A nanobody against the sulfurtransferase TusD

The starting design was a nanobody of 115 residues, modelled with its binding loops draped over a helix and the neighbouring strands of TusD, a sulfurtransferase from Pseudoalteromonas. All structures and effects described here came from computation, not from experiment.

The target sequence: MGLFCGCNLASFVLSLHSAPSDAITLVALKRFVDNALSLGHQIKTIFLYQDGVYHALDQFDVTSDEFDVAALWQQLFDSGIELSLCITAANKRGIDTEQVKLFNVSGLAEFAMLATDADRWVQFK

The starting nanobody, numbered sequentially rather than by an antibody scheme: QLQLVESGGGLVQAGGSMRLSCAASRNVDDVVVGWHRQAPGKQRELVAKILYDRIYYADSVKGRFTISRDNTKNTVYLQMNSLKVEDTAVYYCAAFDMLAFDRYWGQGTQVTVSS

Here is the predicted structure of the unmutated complex.
Amino acid sequence: MGLFCGCNLASFVLSLHSAPSDAITLVALKRFVDNALSLGHQIKTIFLYQDGVYHALDQFDVTSDEFDVAALWQQLFDSGIELSLCITAANKRGIDTEQVKLFNVSGLAEFAMLATDADRWVQFK
Amino acid sequence: QLQLVESGGGLVQAGGSMRLSCAASRNVDDVVVGWHRQAPGKQRELVAKILYDRIYYADSVKGRFTISRDNTKNTVYLQMNSLKVEDTAVYYCAAFDMLAFDRYWGQGTQVTVSS
């Protein structure tokens, strides 16, 4: 952790490893993002890794009457946050990456390069 | 765990050259290795990074510094040419290990450029 003169700004990369069925973890991520943005911090990307890549499928289920995962991701996207997912993790899980709308299809190498630049990396799993 | 040990720092006259080494405790083929520096009273800044054939340089060092990797020695180098007094800093090696999905820092090495 470093001190930031005058405004205490930091940059973050976030990774989400758990599937949409883990609503608690997704809510924790959303709360973290809301708090970080309210304090003036930057979220460089939210990267879906491992089972987290299944979140990219939930953006197509607009008829859910429980927790609206798709609406949550739309809110994050509308906030200007770059959303990305690991192509290798998606391919291993049979996900058709051509149907993904809110998330940039990316790779572990792309995330690793970006994470090197960020002040903090927070994993949600 | 991945351990990083920087070496090669010291005193050099402006216009001179110096090579820093970052020796890793194991294979760095799937590891992003970066050099950062922190001058007195300033924030740490990224200088250069490498993963496979992908290389980045900060604008302030582009054309003067070259990062390279020798996987047979698990070592990443920073060749610094045409050194300026403003390059004076502690230089840190940092790594993101994609296999371990974790991030590591070295202890730093002092580079001092005298006019």

From CDR1, V32 rested on the target helix at A112, M113 and T116. In CDR2, K49, L51 and R54 gathered around target M113, with K49 and R54 forming salt bridges to target D117 and E110, respectively. In CDR3, F96 lay against target F111, A112, A115 and W121, while M98 covered target L108, A109 and A112. Binder F101 reached into a largely aromatic patch that included target H17, Y49, F111 and W121, and binder R103 hydrogen-bonded to the target backbone at A115 and A118. Every substitution was made in the nanobody, starting from the best version so far, the working design.

The first mutant combined F101W and R103L, which weakened predicted binding to the target. It put a larger ring at the aromatic patch and removed the arginine that bonded to the target backbone. No reliable placement emerged, so either change could have been responsible.

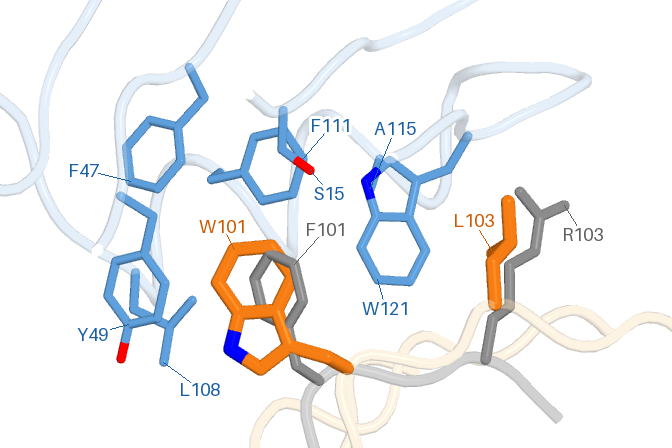
F101W and R103L near target Y49, F111, A115 and W121, with old side chains in gray, new ones in orange and target residues in blue. Dashes in these pictures mark polar contacts in a single prediction; the text counts only contacts that most of the models share.

Incorporating V32L and F96G was predicted to reduce affinity sharply. Glycine removed the ring that had lain against target F111 and W121, while leucine added bulk beside the helix. Lost packing and crowding were both plausible, but the modelled complex was too uncertain to distinguish them.

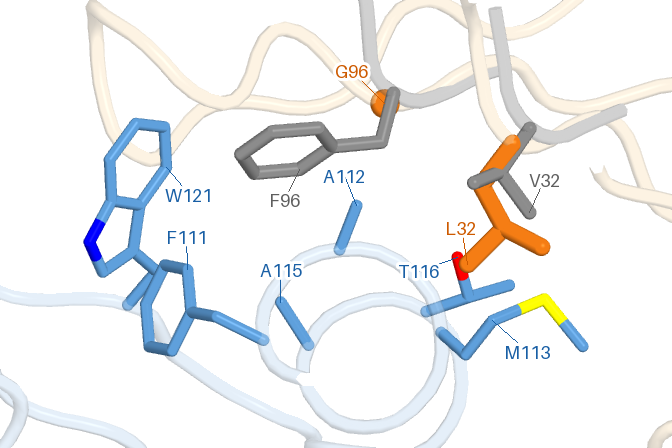
F96G and V32L, overlaid on the earlier pose, with target F111, A112, M113 and W121.

With F101L and R103D, computed binding went far down. Leucine offered the aromatic patch less surface, and aspartate could not donate hydrogen bonds to the target backbone as arginine had. This reading rested on the old contacts, since the mutant had no dependable pose.

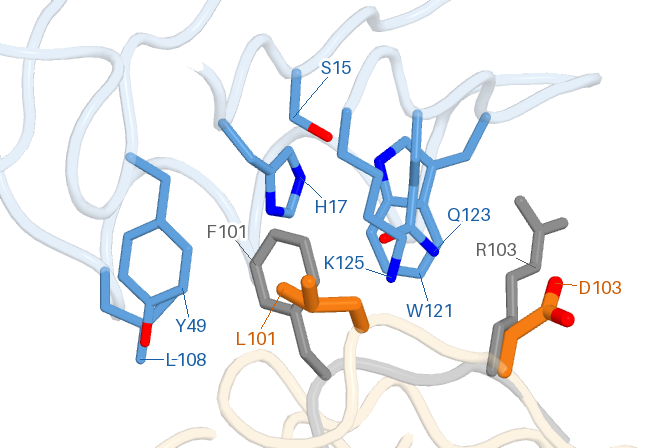
F101L and R103D, overlaid on the earlier pose, with target H17, Y49, W121 and K125.

Compared with the working design, the binder carrying F96W and R103L showed a large loss of predicted affinity and could not be placed with confidence. Tryptophan may have been too big for the space by target A112 and A115, though the arginine's hydrogen bonds were given up too.

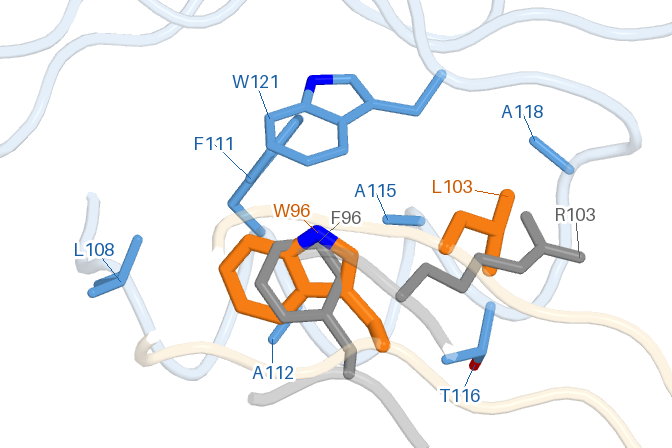
F96W and R103L beside target F111, A112, A115, A118 and W121.

Next came L51N with F101I, which greatly worsened modelled binding and left the position of the nanobody unclear. A polar amide replaced the leucine against target A109 and M113, and a branched chain replaced the flat ring at 101. Both probably suited their nonpolar surroundings less well.

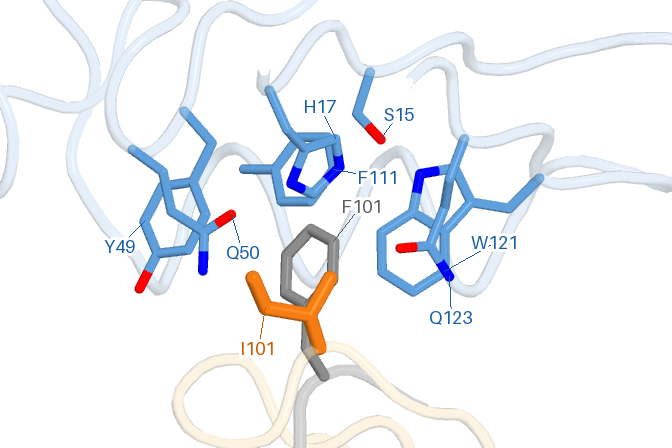
F101I among target H17, Y49, F111 and W121.

V28I together with Y52D strengthened predicted binding. Neither position had a lasting contact with the target before or after, so direct contacts did not explain the gain. Elsewhere, binder F101 now reached target F47 and binder R103 leaned on target W121, perhaps through a small resettling of the loops. Both substitutions entered the working design.

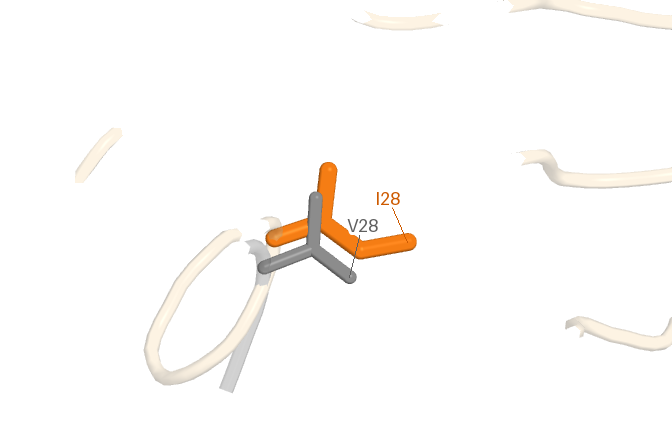
V28I, with no target residue near enough to be drawn.

Incorporating V32A and R54E was predicted to boost affinity, and both were kept. Alanine held on to target A112 and M113 but let go of T116, while binder H36 gained contact with target D117. A smaller side chain may have let the framework sit closer. Position 54 lay against target M113 both before and after; its original salt bridge was already absent from the working design. The gain could not be assigned to either substitution alone.

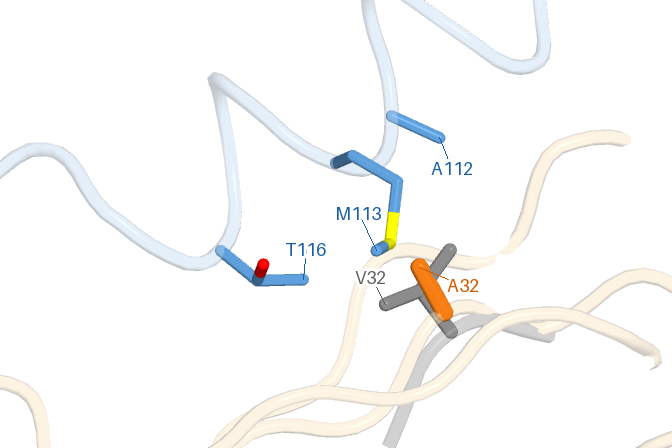
V32A facing target A112, M113 and T116.

With E54K and F101L, expected binding fell steeply, and no trustworthy complex emerged. The charge beside target M113 was reversed, and the ring reaching target F47, Y49 and F111 was removed. Since position 54 had earlier accommodated a positive arginine, the missing ring seemed the likelier cause.

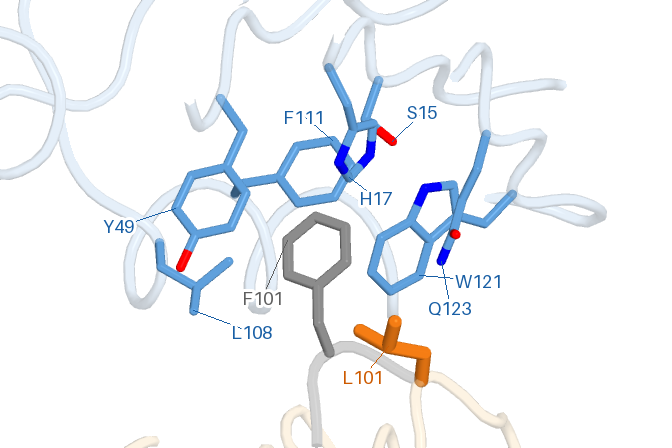
F101L with target H17, Y49, L108, F111 and W121.

Relative to the working design, the binder carrying D102E and R103L showed a gain in predicted affinity. The longer glutamate settled against target W121, which aspartate had only grazed. Leucine gave up the backbone hydrogen bonds to target A115 and A118 but lay along R120 and W121, and binder W105 gained packing and a backbone hydrogen bond at target D119. The arginine's bonds were thus dispensable in this setting, hinting that the tryptophans had been the trouble in the earlier R103L mutants. Both substitutions were carried forward.

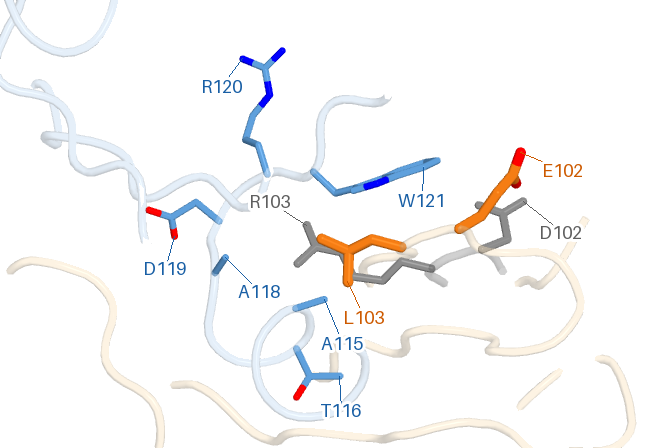
R103L and D102E alongside target A115, A118, D119, R120 and W121.

Then came K49R with F101M, which left modelled binding about where it was. Methionine kept target Y49, L108 and W121 but lost S15, H17, F47 and F111. Binder R49 traded a backbone hydrogen bond at target M113 for contact with T116 and a salt bridge to D117, while binder A32, E102 and L103 each lost some packing. The new bridge may have offset these losses, or flexible methionine may have been a passable stand-in for the ring. Neither substitution was kept.

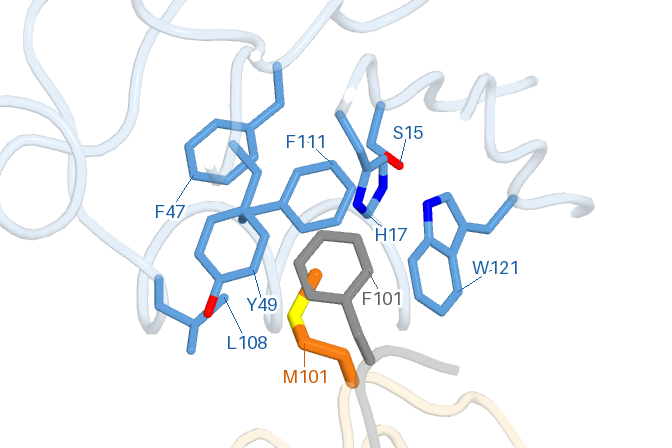
F101M amid target S15, H17, F47, Y49, L108, F111 and W121.

E54R and A100E left predicted binding essentially unchanged. Arginine formed a salt bridge with target E110 in place of the packing on M113, and position 100 made no consistent contact in either form. An exposed ion pair often gains little over contact with water, which might explain the even trade. The working design stayed as it was.

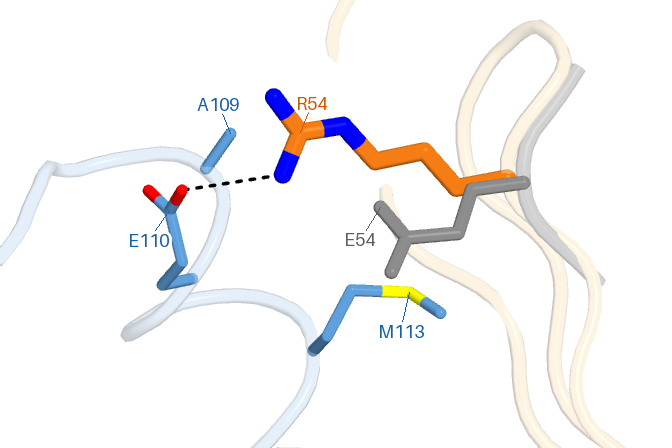
E54R next to target A109, E110 and M113.

Incorporating V33Y and M98W was expected to reduce affinity severely. Binder V33 had only brushed target T116, whereas M98 had fitted over target L108, A109 and A112. Large rings may have crowded the helix or disturbed the nanobody itself, although there was no convincing pose to confirm it.

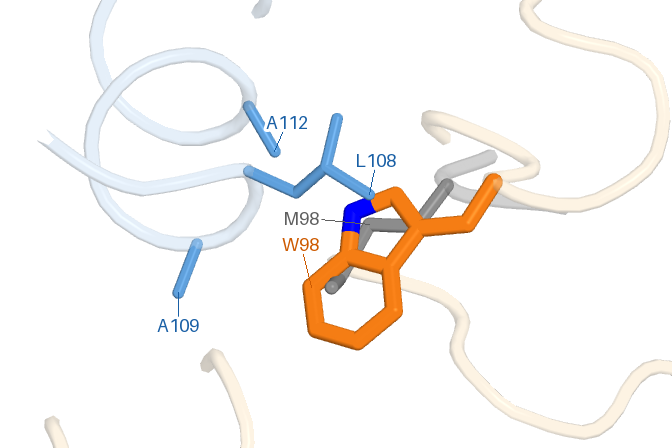
M98W by target L108, A109 and A112.

With I50E and F101I, computed binding dropped a long way, and the placement became unreliable. Isoleucine again replaced the ring in the aromatic patch. Binder I50 had scarcely met target M113, so any harm from a charge there may have come through the shape of CDR2.

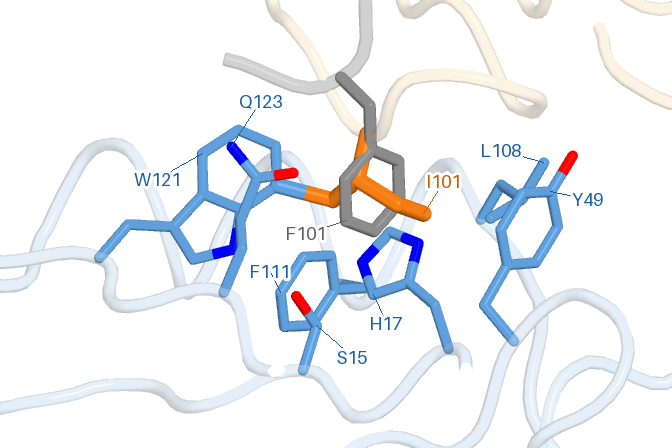
F101I near target H17, Y49, L108, F111 and W121.

Against the current working design, a binder again carrying E54K and F101L showed a large loss of predicted affinity, with no secure pose. The contacts since acquired around target D119 and R120 apparently could not compensate for this pair.

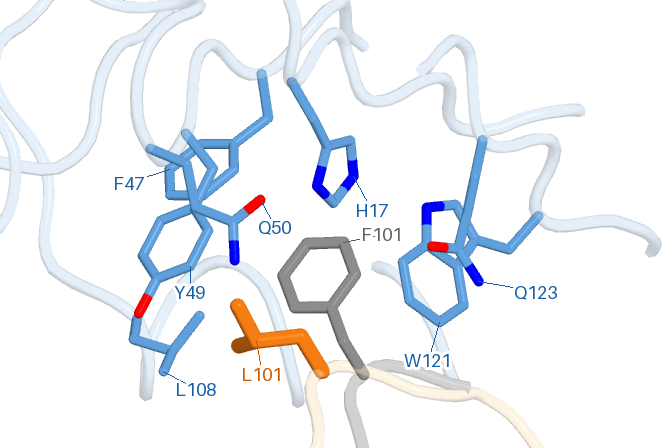
F101L beside target H17, F47, Y49, L108 and W121.

Another mutant paired M98E with F101L, which worsened modelled binding substantially. Besides losing the ring, it put a charge where methionine had covered target L108, A109 and A112. Burying a carboxylate on such a nonpolar surface would probably be costly, though the new contacts could not be established.

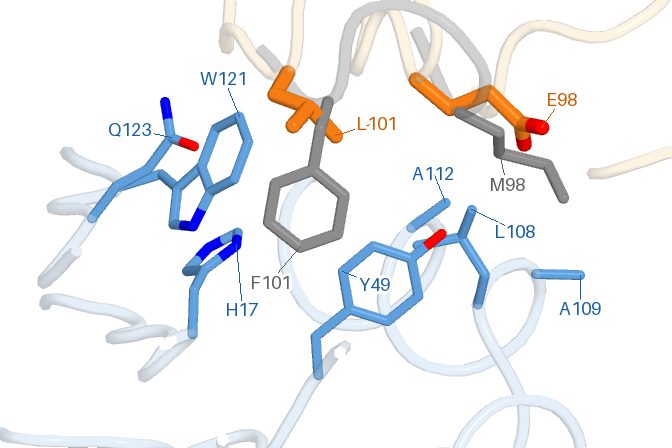
F101L and M98E with target Y49, L108, A109, A112 and W121.

Y56A with M98Y greatly weakened predicted binding. Tyrosine at 98 touched the same target residues as methionine had, but alanine at 56 no longer reached target M113, and binder E102 slipped off target W121. Uncovering M113 was a plausible cause, though tyrosine at 98 may also have fitted less well despite keeping its neighbours.

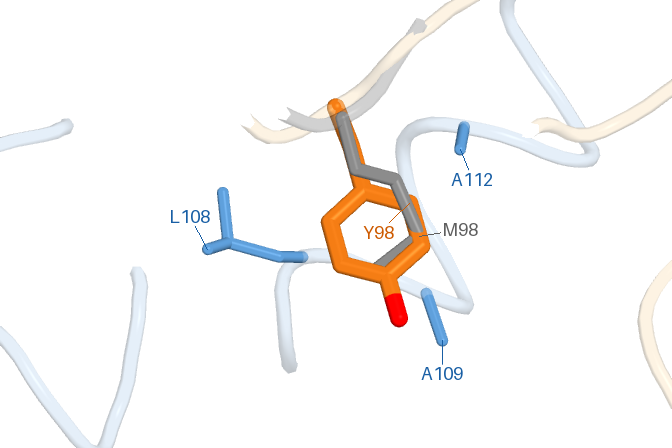
M98Y against target L108, A109 and A112.

Incorporating A95V and F101R was predicted to cut affinity heavily, leaving no credible arrangement of the complex. Arginine brought a charge to the largely aromatic patch, a likely mismatch. Valine added bulk at a position that had only skimmed target T116, and its share remained unknown.

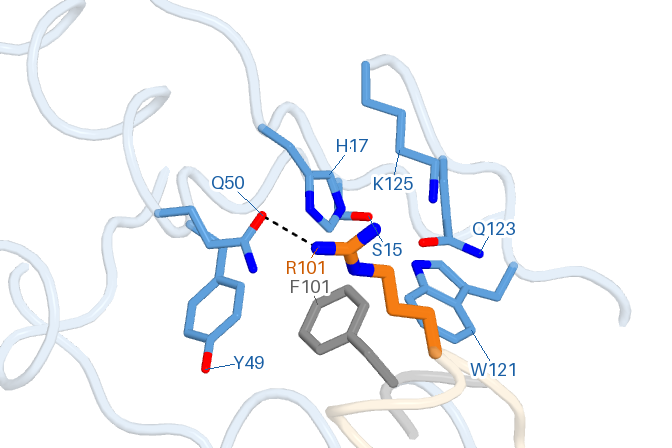
F101R among target H17, Y49, W121, Q123 and K125.

With I50F and E54M, expected binding went down sharply. The nanobody adopted a different pose, in which both positions left target M113: M54 lay on target A23, I24 and V27, and F50 just grazed I24. The added hydrophobic surface may have favored another patch, but those contacts did not make up for the original arrangement.

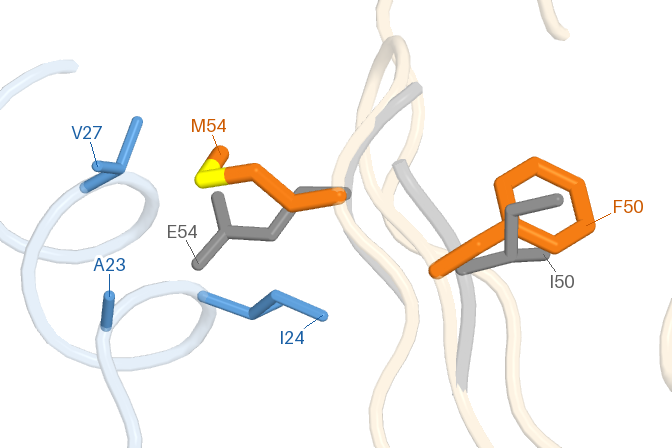
E54M and I50F near target A23, I24 and V27, with the earlier binder overlaid on the mutant's pose.

The best design overall was therefore the one completed by D102E and R103L, which also carried V28I, V32A, Y52D and R54E. Its predicted binding was far better than that of the start, although its modelled interface was only moderately certain.

Its sequence: QLQLVESGGGLVQAGGSMRLSCAASRNIDDVAVGWHRQAPGKQRELVAKILDDEIYYADSVKGRFTISRDNTKNTVYLQMNSLKVEDTAVYYCAAFDMLAFELYWGQGTQVTVSS

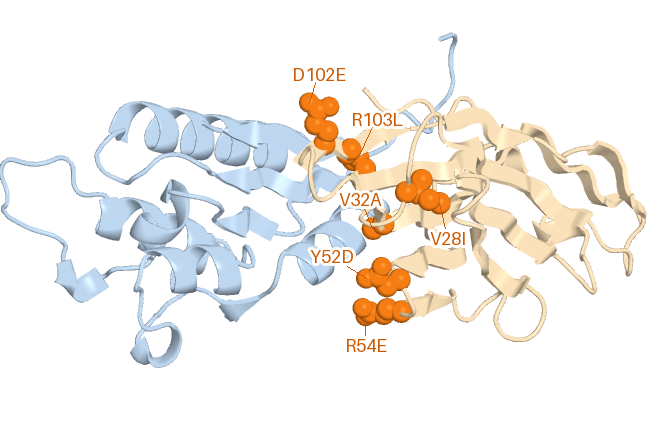
The whole final complex, with the target in pale blue, the binder in pale orange and side chains that differ from the start as orange spheres.

Taken together, the predictions favored a binder that covered the target helix and the adjoining aromatic patch with well-fitted nonpolar side chains. In CDR3 that meant F96, a flexible M98 and F101. Methionine at 101 was tolerated alongside K49R, but every mutant with leucine, isoleucine, tryptophan or arginine there fared worse. Around target M113, the favored binder residues were a small A32 with K49, L51 and Y56, while position 54 accepted glutamate or arginine.

Toward the end of the helix and beyond, the predictions favored binder E102 and L103 against target W121, supported by the framework: H36 and W105 hydrogen-bonded to the target backbone, L46 lay on target D117, and R44 paired with target D119. Because substitutions always came in pairs, these preferences remained inferences. The changes to avoid appeared to be larger rings at binder positions 96 and 98, charges at 98 and 101, and stripping away the aromatic side chains at 56 and 96.